Scientist: The target is a resolvase from the Terrabacteria group, possibly just one domain of it: MKFIKDKDIKLAFVTLVNKLIFGKDSILTPLLKSLNSVDSKEEVEKINKIEEGLEKLKERKEVLSKLITSGVLDASIYAKESSEISSEESYLLREKERSKKAILGNDEEIRELEKLIGILGKSEIIDHFEDDLLEEIIDHIQVVNRETLDFHLKCGLVLREEVKEDV

The starting design is a 75-residue minibinder: QIKFFELRIKNAETAEELMKTAEEIFEEIDEKTDSSSLVSLLVEVFKVLFKEAAKRDRSSAKEAFQIYWDFFPPR

Predicted structure:
């Protein structure tokens, strides 16, 4: 049976929080500084390049449309080129949306990490589980197996804890 | 001693090589360092690792944290 008791999950969370409190300045603060040094400018540059590519595809579509309408262009060539343009356009639009989501996710992760560090800065080692603290820090808990949990934090970290009853 | 670890970290060419090198270094530290010095040395190596990973991308920086977390003393 692959079942982990609620009390064991709660103990794993208390352990995780105490490790974070202990390592706040040595671990989390350097992480925050590093994430801030890799800002969203790179993703913005990607979006600008994608928009340039989309504009060039739009210009090609307009040229192809004029050529087929004027009777200068063979229909089979028009169909092939139009299909290639549509495929590249779809690719660029998906990449643009991915980059937009990355920018929003990066900003949210930084805010959540700052919030976590603030919570931990007020805290001393805890000796019991608190529902409110779990809800503030954890997005969800993934059961990997009977002995292992992955805590998915709202700040984007995935922290693995072992479920041990006698140590 | 930290300078040798720093050189190994900086010589990694890919994110995969960086993470493999980091795991090897943390294992070496865990084997060779008594408990009184262990956390201090891990933190110093982590700072170097994290800075190098962040130069590559955010994903590498988060992965570096996961590796450090695996070696962080639970008690």
């Amino acid at each position: 049976m692959k079942f982990i008791k609620d009390k064991d999950i709660k103990l794993a969370f208390v352990t995780l929080v105490n490790k974070l409190i202990f390592g706040k300045d040595s671990i989390l603060t350097p992480l925050l500084k590093s994430l801030n040094s890799v800002d969203s400018k790179e993703e913005v540059e990607k979006i600008n390049k994608i928009e340039e590519g989309l504009e060039k595809l739009k210009e090609r579509k307009e040229v192809l449309s004029k050529l087929i309408t004027s009777g200068v262009l063979d229909a089979s060539i028009y169909a092939k080129e139009s299909s290639e343009i549509s495929s590249e356009e779809s690719y660029l639009l998906r990449e643009k949306e991915r980059s937009k989501k990355a920018i929003l996710g990066n900003d949210e992760e930084i805010r959540e990490l700052e919030k976590l560090i603030g919570i931990l800065g007020k805290s001393e080692i805890i000796d019991h589980f608190e529902d409110d603290l779990l809800e503030e820090i954890i997005d969800h808990i993934q059961v990997v197996n009977r002995e292992t949990l992955d805590f998915h934090l709202k700040c984007g970290l995935v922290l693995r804890e072992e479920v041990k009853e006698d140590v | 001693q930290i300078k040798f670890f720093e050189l190994r970290i900086k010589n990694a060419e890919t994110a995969e090589e960086l993470m493999k090198t980091a795991e090897e270094i943390f294992e070496e530290i865990d084997e060779k360092t008594d408990s009184s010095s262990l956390v201090s040395l891990l933190v110093e190596v982590f700072k170097v690792l994290f800075k190098e990973a962040a130069k590559r991308d955010r994903s590498s920086a988060k992965e570096a944290f996961q590796i450090y977390w695996d070696f962080f003393p639970p008690r």

How does it sit on the target?

Colleague: It has no reliable placement. All the structures and outcomes here are computed, and real binding may differ.

Scientist: Take Phe72→Tyr, in a binder loop, where we can't assign the old ring any contacts. Tell me if it compromises binding.

Colleague: It doesn't; predicted binding strengthens, and this mutant becomes the incumbent. Tyr72 lies against the target's Lys19, Phe22 and Ile27. Its main chain hydrogen-bonds to Lys19, and it also bonds to the backbone of Lys19 and Gly23. The added hydroxyl may help settle the pose.

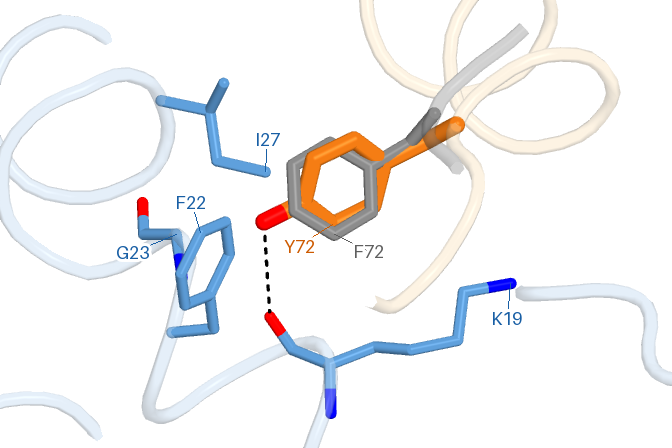
Phe72→Tyr beside the target's Lys19, Phe22, Gly23 and Ile27, with the old side chain gray, the new one orange and target residues blue. Throughout, dashed lines are the polar contacts of just the one model drawn; a bond that most other predictions lack is treated as absent in the text.

Scientist: Phe50, in the binder's third helix, rests on the target's Pro30, Leu31 and Ser34. Gln66, in the fourth, touches Val158 and hydrogen-bonds to its backbone. Is binding preserved, improved or reduced following Phe50→Leu with Gln66→Glu?

Colleague: Greatly improved, in the prediction, so both changes carry forward. Leu50 keeps those neighbours and adds a main-chain hydrogen bond to Ser34, while Glu66 behaves as glutamine did. Leucine may fit the target helix more closely, though this pair alone can't apportion credit.

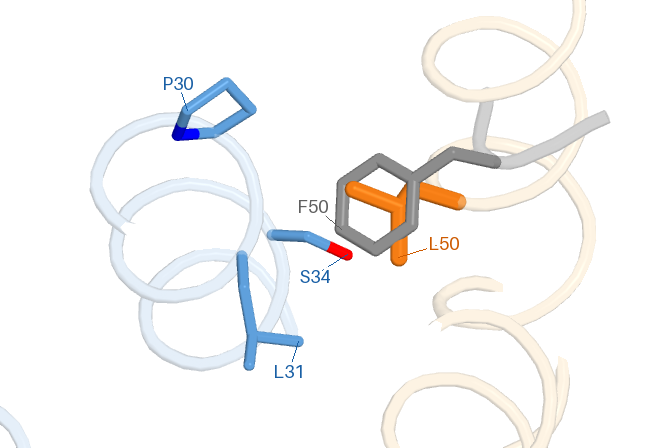
Phe50→Leu with the target's Pro30, Leu31 and Ser34.

Scientist: Does the reversal Glu66→Gln, at that Val158 contact, reduce how well the binder holds on?

Colleague: No, the predicted hold is about the same, and the incumbent keeps Glu66. Glutamine makes the same contacts, so the charge seems unimportant. That points to Leu50 as the source of the previous gain.

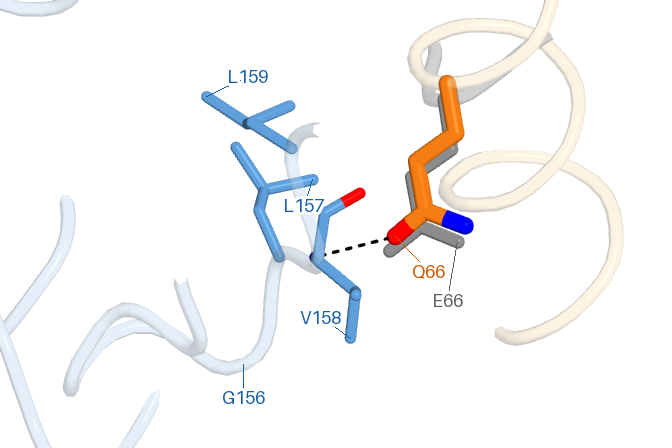
Glu66→Gln with the target's Gly156, Leu157, Val158 and Leu159.

Scientist: Ala54, in the binder's third helix, sits against the target's Ser34. Ala54→Glu: keep or toss?

Colleague: Toss; predicted binding is far worse. Glu54 hydrogen-bonds to Ser34 and reaches Val38, but the binder's Trp69 and Tyr72 both lose Ile27, and Tyr72 loses a bond to Lys19's backbone. Perhaps a charge is costly to accommodate here and shifts the binder.

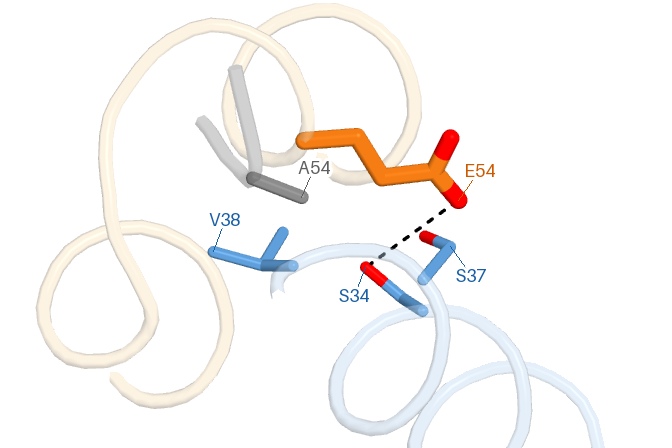
Ala54→Glu with the target's Ser34, Ser37 and Val38.

Scientist: Ala61, in the binder's fourth helix, only grazes the target's Leu31 and Leu35. Tyr72 has its hydrogen bonds and lies on Lys19 and Ile27. Tell me if Ala61→Val with Tyr72→Phe compromises binding.

Colleague: No, binding is expected to strengthen, and this is the new incumbent. Val61 nestles against Ser34 and Leu35. Phe72 gives up the hydroxyl's bonds, keeps the main-chain one, and covers Lys19, Phe22, Gly23 and Ile27. The binder's Pro73 gains Phe22, while Leu50 eases off Leu31. Valine plausibly fills a gap, but the two changes aren't separated.

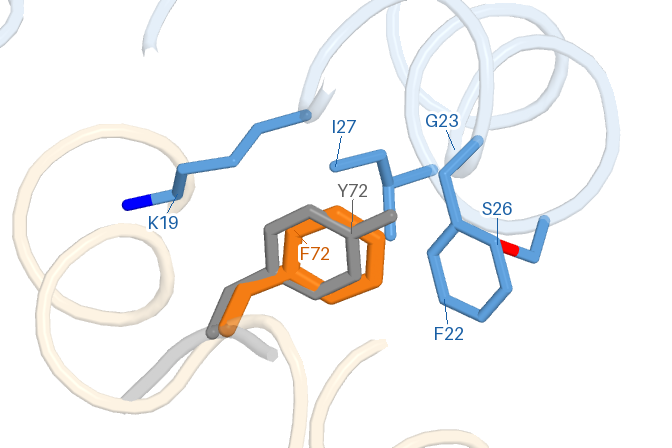
Tyr72→Phe with the target's Lys19, Phe22, Gly23, Ser26 and Ile27.

Scientist: Arg58, in the same helix, touches the target's Leu35, Val38 and Asn106, and hydrogen-bonds to the backbone of Leu35 and Asn106. Is binding preserved, improved or reduced after Arg58→His?

Colleague: Improved, by prediction, so His58 joins the incumbent. It lies against Leu35, Asn106 and Ile110 and hydrogen-bonds to Glu109. The binder's Lys62 also gains contact with Glu109 and a bond to Gly156's backbone. A compact polar ring probably suits this partly greasy, partly acidic spot.

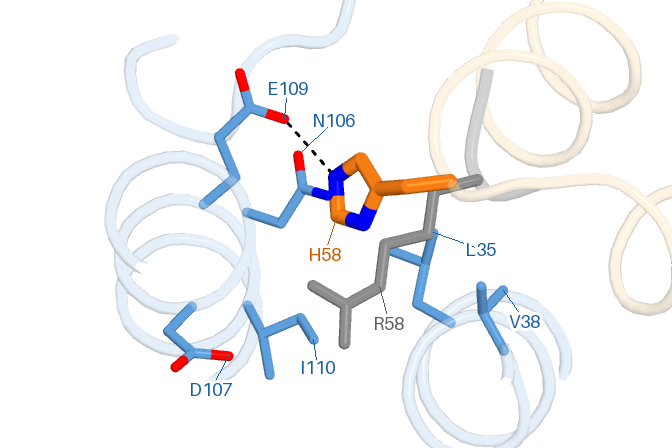
Arg58→His with the target's Leu35, Val38, Asn106, Asp107, Glu109 and Ile110.

Scientist: The binder's Phe65, also in the fourth helix, sits among the target's Ile27, Leu28, Leu31, Leu157 and Leu159. Phe72 covers the Lys19 and Phe22 patch. Does Phe65→Val with Phe72→Glu loosen the hold?

Colleague: Yes, the modelled hold is reduced, and neither change stays. Val65 no longer reaches Leu28 or Leu159. Glu72 touches only Ile27, and Pro73 comes off Lys19 and Phe22. Underfilling the hydrophobic pocket is a likely cost, although the glutamate may contribute.

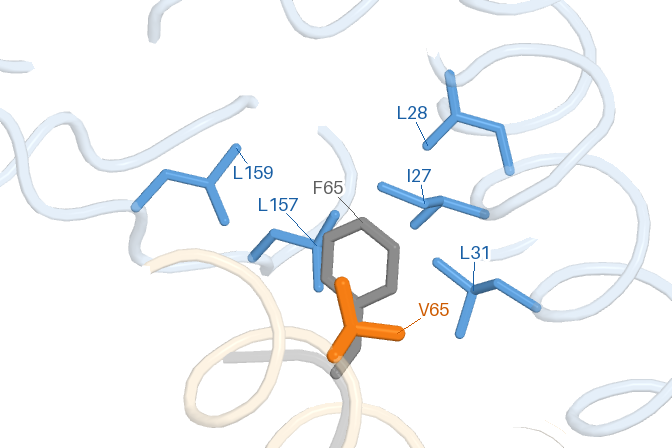
Phe65→Val with the target's Ile27, Leu28, Leu31, Leu157 and Leu159.

Scientist: The binder's Leu50 now rests on Pro30 and Leu31, and Glu66 still bonds to Val158's backbone. Leu50→Tyr with Glu66→Thr: keep or toss?

Colleague: Toss; computed binding worsens sharply. Tyr50 touches Pro30, Leu31 and Ser34 and even hydrogen-bonds to Ile27's backbone, but the shorter Thr66 loses its bond and only brushes Val158. Either could be responsible, though a poorly fitting ring at 50 would agree with the phenylalanine result.

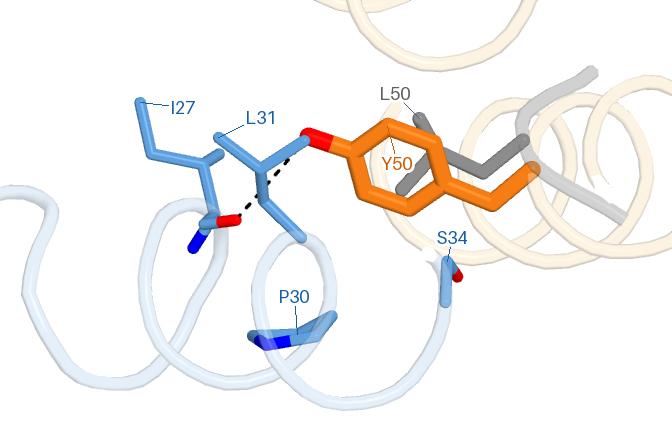
Leu50→Tyr with the target's Ile27, Pro30, Leu31 and Ser34.

Scientist: Back to the binder's Ala54, against Ser34. Tell me if Ala54→Gln compromises binding.

Colleague: No, predicted binding is intact, though no better, so alanine stays. Gln54 hydrogen-bonds to Ser34 and touches Ser37. Since it is close to glutamate in size, the earlier penalty probably came from charge, although the incumbent has changed in between.

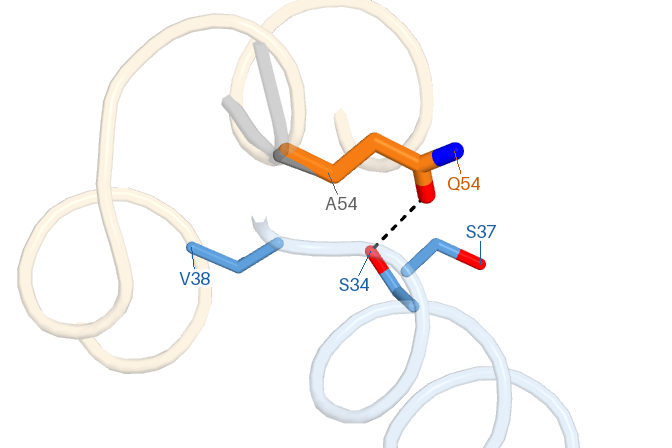
Ala54→Gln with the target's Ser34, Ser37 and Val38.

Scientist: The binder's His58 bonds to Glu109, and Glu66 to Val158's backbone. Is binding preserved, improved or reduced following His58→Met with Glu66→Tyr?

Colleague: Much reduced, in the prediction, so the incumbent stands. Met58 touches Leu35, Val38, Asn106 and Ile110 but makes no bond to Glu109. Tyr66 keeps the Val158 bond and leans on Leu157. Elsewhere, Lys62 loses its packing on Glu109 and its Gly156 bond, and Trp69 loses Leu16. Disrupting the polar network may be the cost, but I can't pin it on one change.

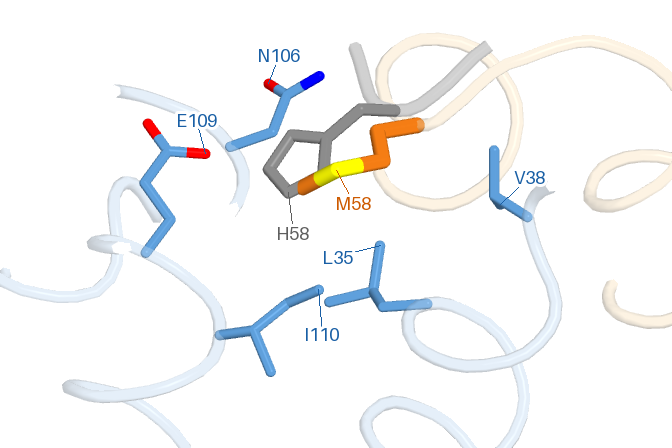
His58→Met with the target's Leu35, Val38, Asn106, Glu109 and Ile110.

Scientist: Does Ala54→Val, again at the Ser34 contact, weaken the hold?

Colleague: No, the expected hold is essentially unaffected, and the incumbent keeps alanine. Val54 touches both Ser34 and Ser37. This position seems to have room for neutral side chains without rewarding their extra contact.

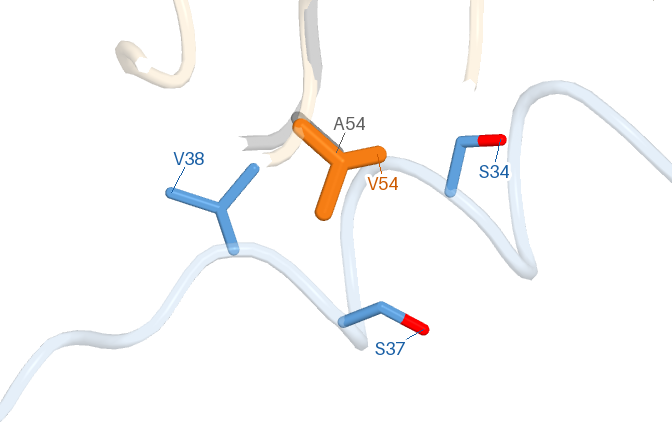
Ala54→Val with the target's Ser34, Ser37 and Val38.

Scientist: Phe46, in the binder's third helix, leans on the target's Ile27. Phe46→His: keep or toss?

Colleague: Toss; predicted binding worsens. His46 finds no lasting contact with the target. A smaller, more polar ring is presumably a poorer cover for isoleucine, so even this modest contact appears to matter.

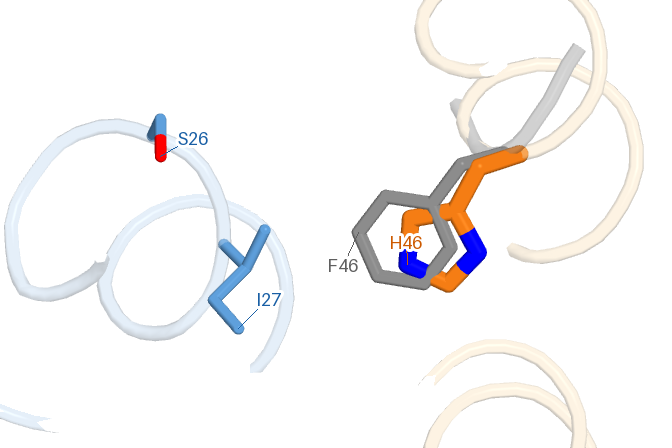
Phe46→His with the target's Ser26 and Ile27.

Scientist: The binder's Lys62 forms a salt bridge with Glu109, touches Leu157 and bonds to Gly156's backbone. Phe65 fills the leucine-rich pocket. Tell me if Lys62→Phe with Phe65→Leu compromises binding.

Colleague: Yes, modelled binding is compromised, and both are dropped. Phe62 touches Leu31, Leu35, Glu109 and Leu157 but can make neither polar link. Leu65, like valine, misses Leu28 and Leu159. His58 picks up Val38 and a bond to Leu35's backbone, while Trp69 loses Ile27. The new contacts apparently don't repay the combined losses.

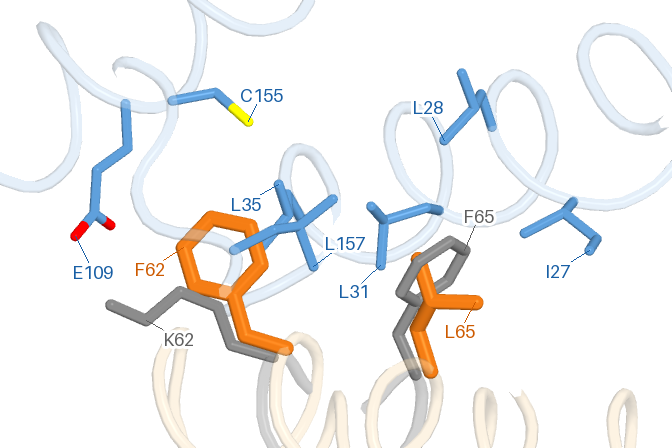
Phe65→Leu and Lys62→Phe with the target's Ile27, Leu28, Leu31, Leu35, Glu109, Cys155 and Leu157.

Scientist: Asp70, in the binder's fourth helix, has no consistent target contact, while Phe72 spans Lys19, Phe22, Gly23 and Ile27. Is binding preserved, improved or reduced with Asp70→Asn and Phe72→Leu?

Colleague: Reduced, as computed, so the incumbent remains. Asn70 just skims Arg160, and Leu72 hardly meets Lys19 and Ile27. Trp69 gains packing on Glu161 but loses Ile27, and Pro73 leaves Lys19 and Phe22. The looser loop could be the cause, or the loss of a negative charge near Arg160.

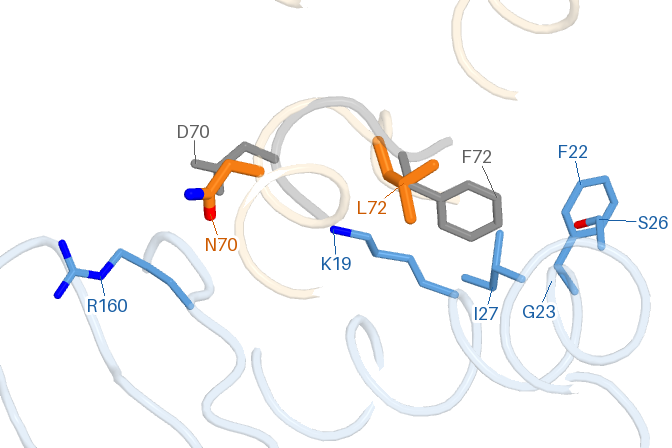
Phe72→Leu and Asp70→Asn with the target's Lys19, Phe22, Gly23, Ser26, Ile27 and Arg160.

Scientist: Does Phe72→Ser alone, taking the ring off that same patch, reduce the hold?

Colleague: No, the predicted hold is about the same, and the incumbent keeps Phe72. Ser72 hydrogen-bonds to Lys19, yet Trp69 and Pro73 lose the same contacts as in the leucine mutant. The contacts don't readily explain the difference. The ring seems dispensable, so lost packing here can't by itself account for the glutamate and leucine mutants.

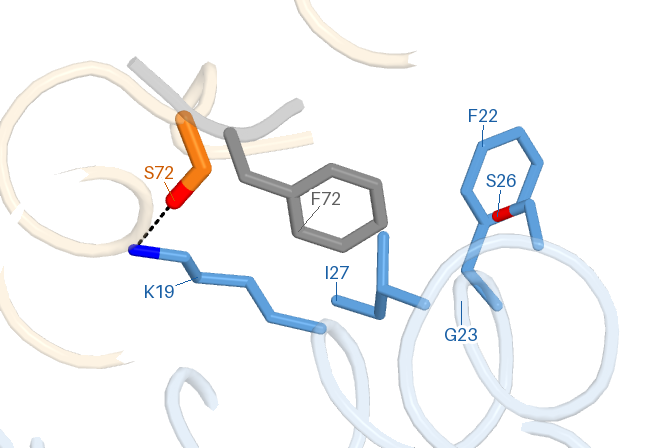
Phe72→Ser with the target's Lys19, Phe22, Gly23, Ser26 and Ile27.

Scientist: With the binder's Phe65 in its pocket and Phe72 on the Lys19 patch, Phe65→Trp plus Phe72→Asn: keep or toss?

Colleague: Toss; predicted binding is far worse, and the binder no longer has a dependable pose. There are no contacts to interpret. Since position 72 tolerates serine, I suspect tryptophan overfills the pocket, but asparagine isn't cleared.

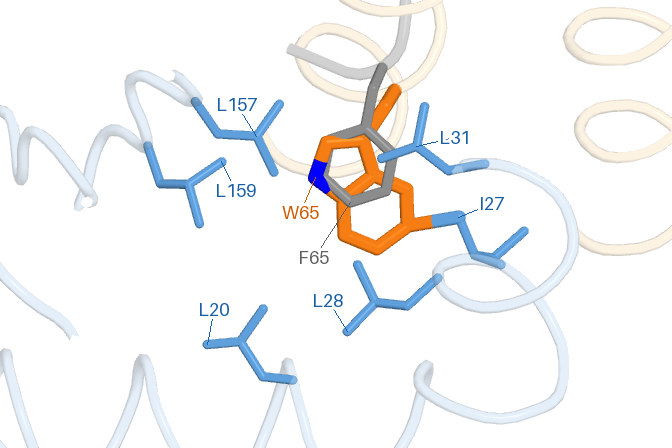
Phe65→Trp with the target's Leu20, Ile27, Leu28, Leu31, Leu157 and Leu159.

Scientist: Which design is best overall?

Colleague: The incumbent, carrying Phe50→Leu, Arg58→His, Ala61→Val and Gln66→Glu, with position 72 back at phenylalanine. It is predicted to bind far better than the start, with a confidently placed interface.

Its sequence is: QIKFFELRIKNAETAEELMKTAEEIFEEIDEKTDSSSLVSLLVEVFKVLLKEAAKRDHSSVKEAFEIYWDFFPPR

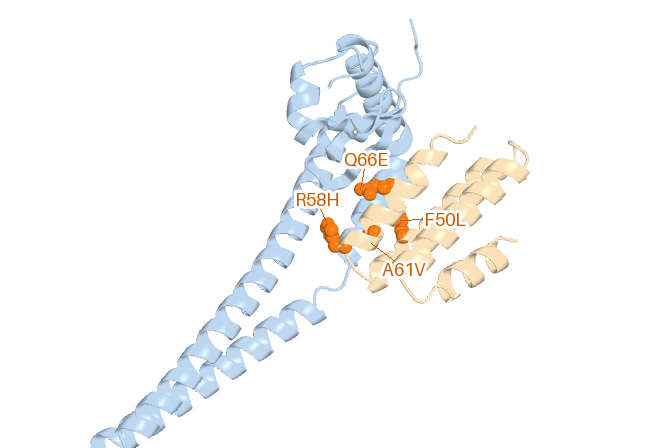
The final complex, with the target pale blue, the binder pale orange and side chains that differ from the start as orange spheres.

Scientist: So what does this target want from a binder?

Colleague: The predictions favor a hydrophobic centre with polar links around it. The binder's fourth helix carries most of the interface. Phe65 fills the pocket formed by the target's Ile27, Leu28, Leu31, Leu157 and Leu159. Trp69, never varied, spans Leu16, Lys19, Leu20, Ile27 and Leu159 and hydrogen-bonds to Glu161 and Arg160's backbone. Phe46 and Tyr68 also cover Ile27, while the compact Leu50 and Val61 fit along the target helix from Pro30 to Leu35.

For the polar links, they favor His58 and Lys62 facing the target's Glu109, and glutamate or glutamine at 66 to reach Val158's backbone. Position 54 accepts alanine, valine or glutamine, and 72 accepts phenylalanine or serine.

They disfavor glutamate at 54, histidine at 46 and, apparently, an aromatic ring at 50. Resizing Phe65, making 58 or 62 hydrophobic, and putting threonine or tyrosine at 66 also look best avoided, though that evidence comes only from paired changes.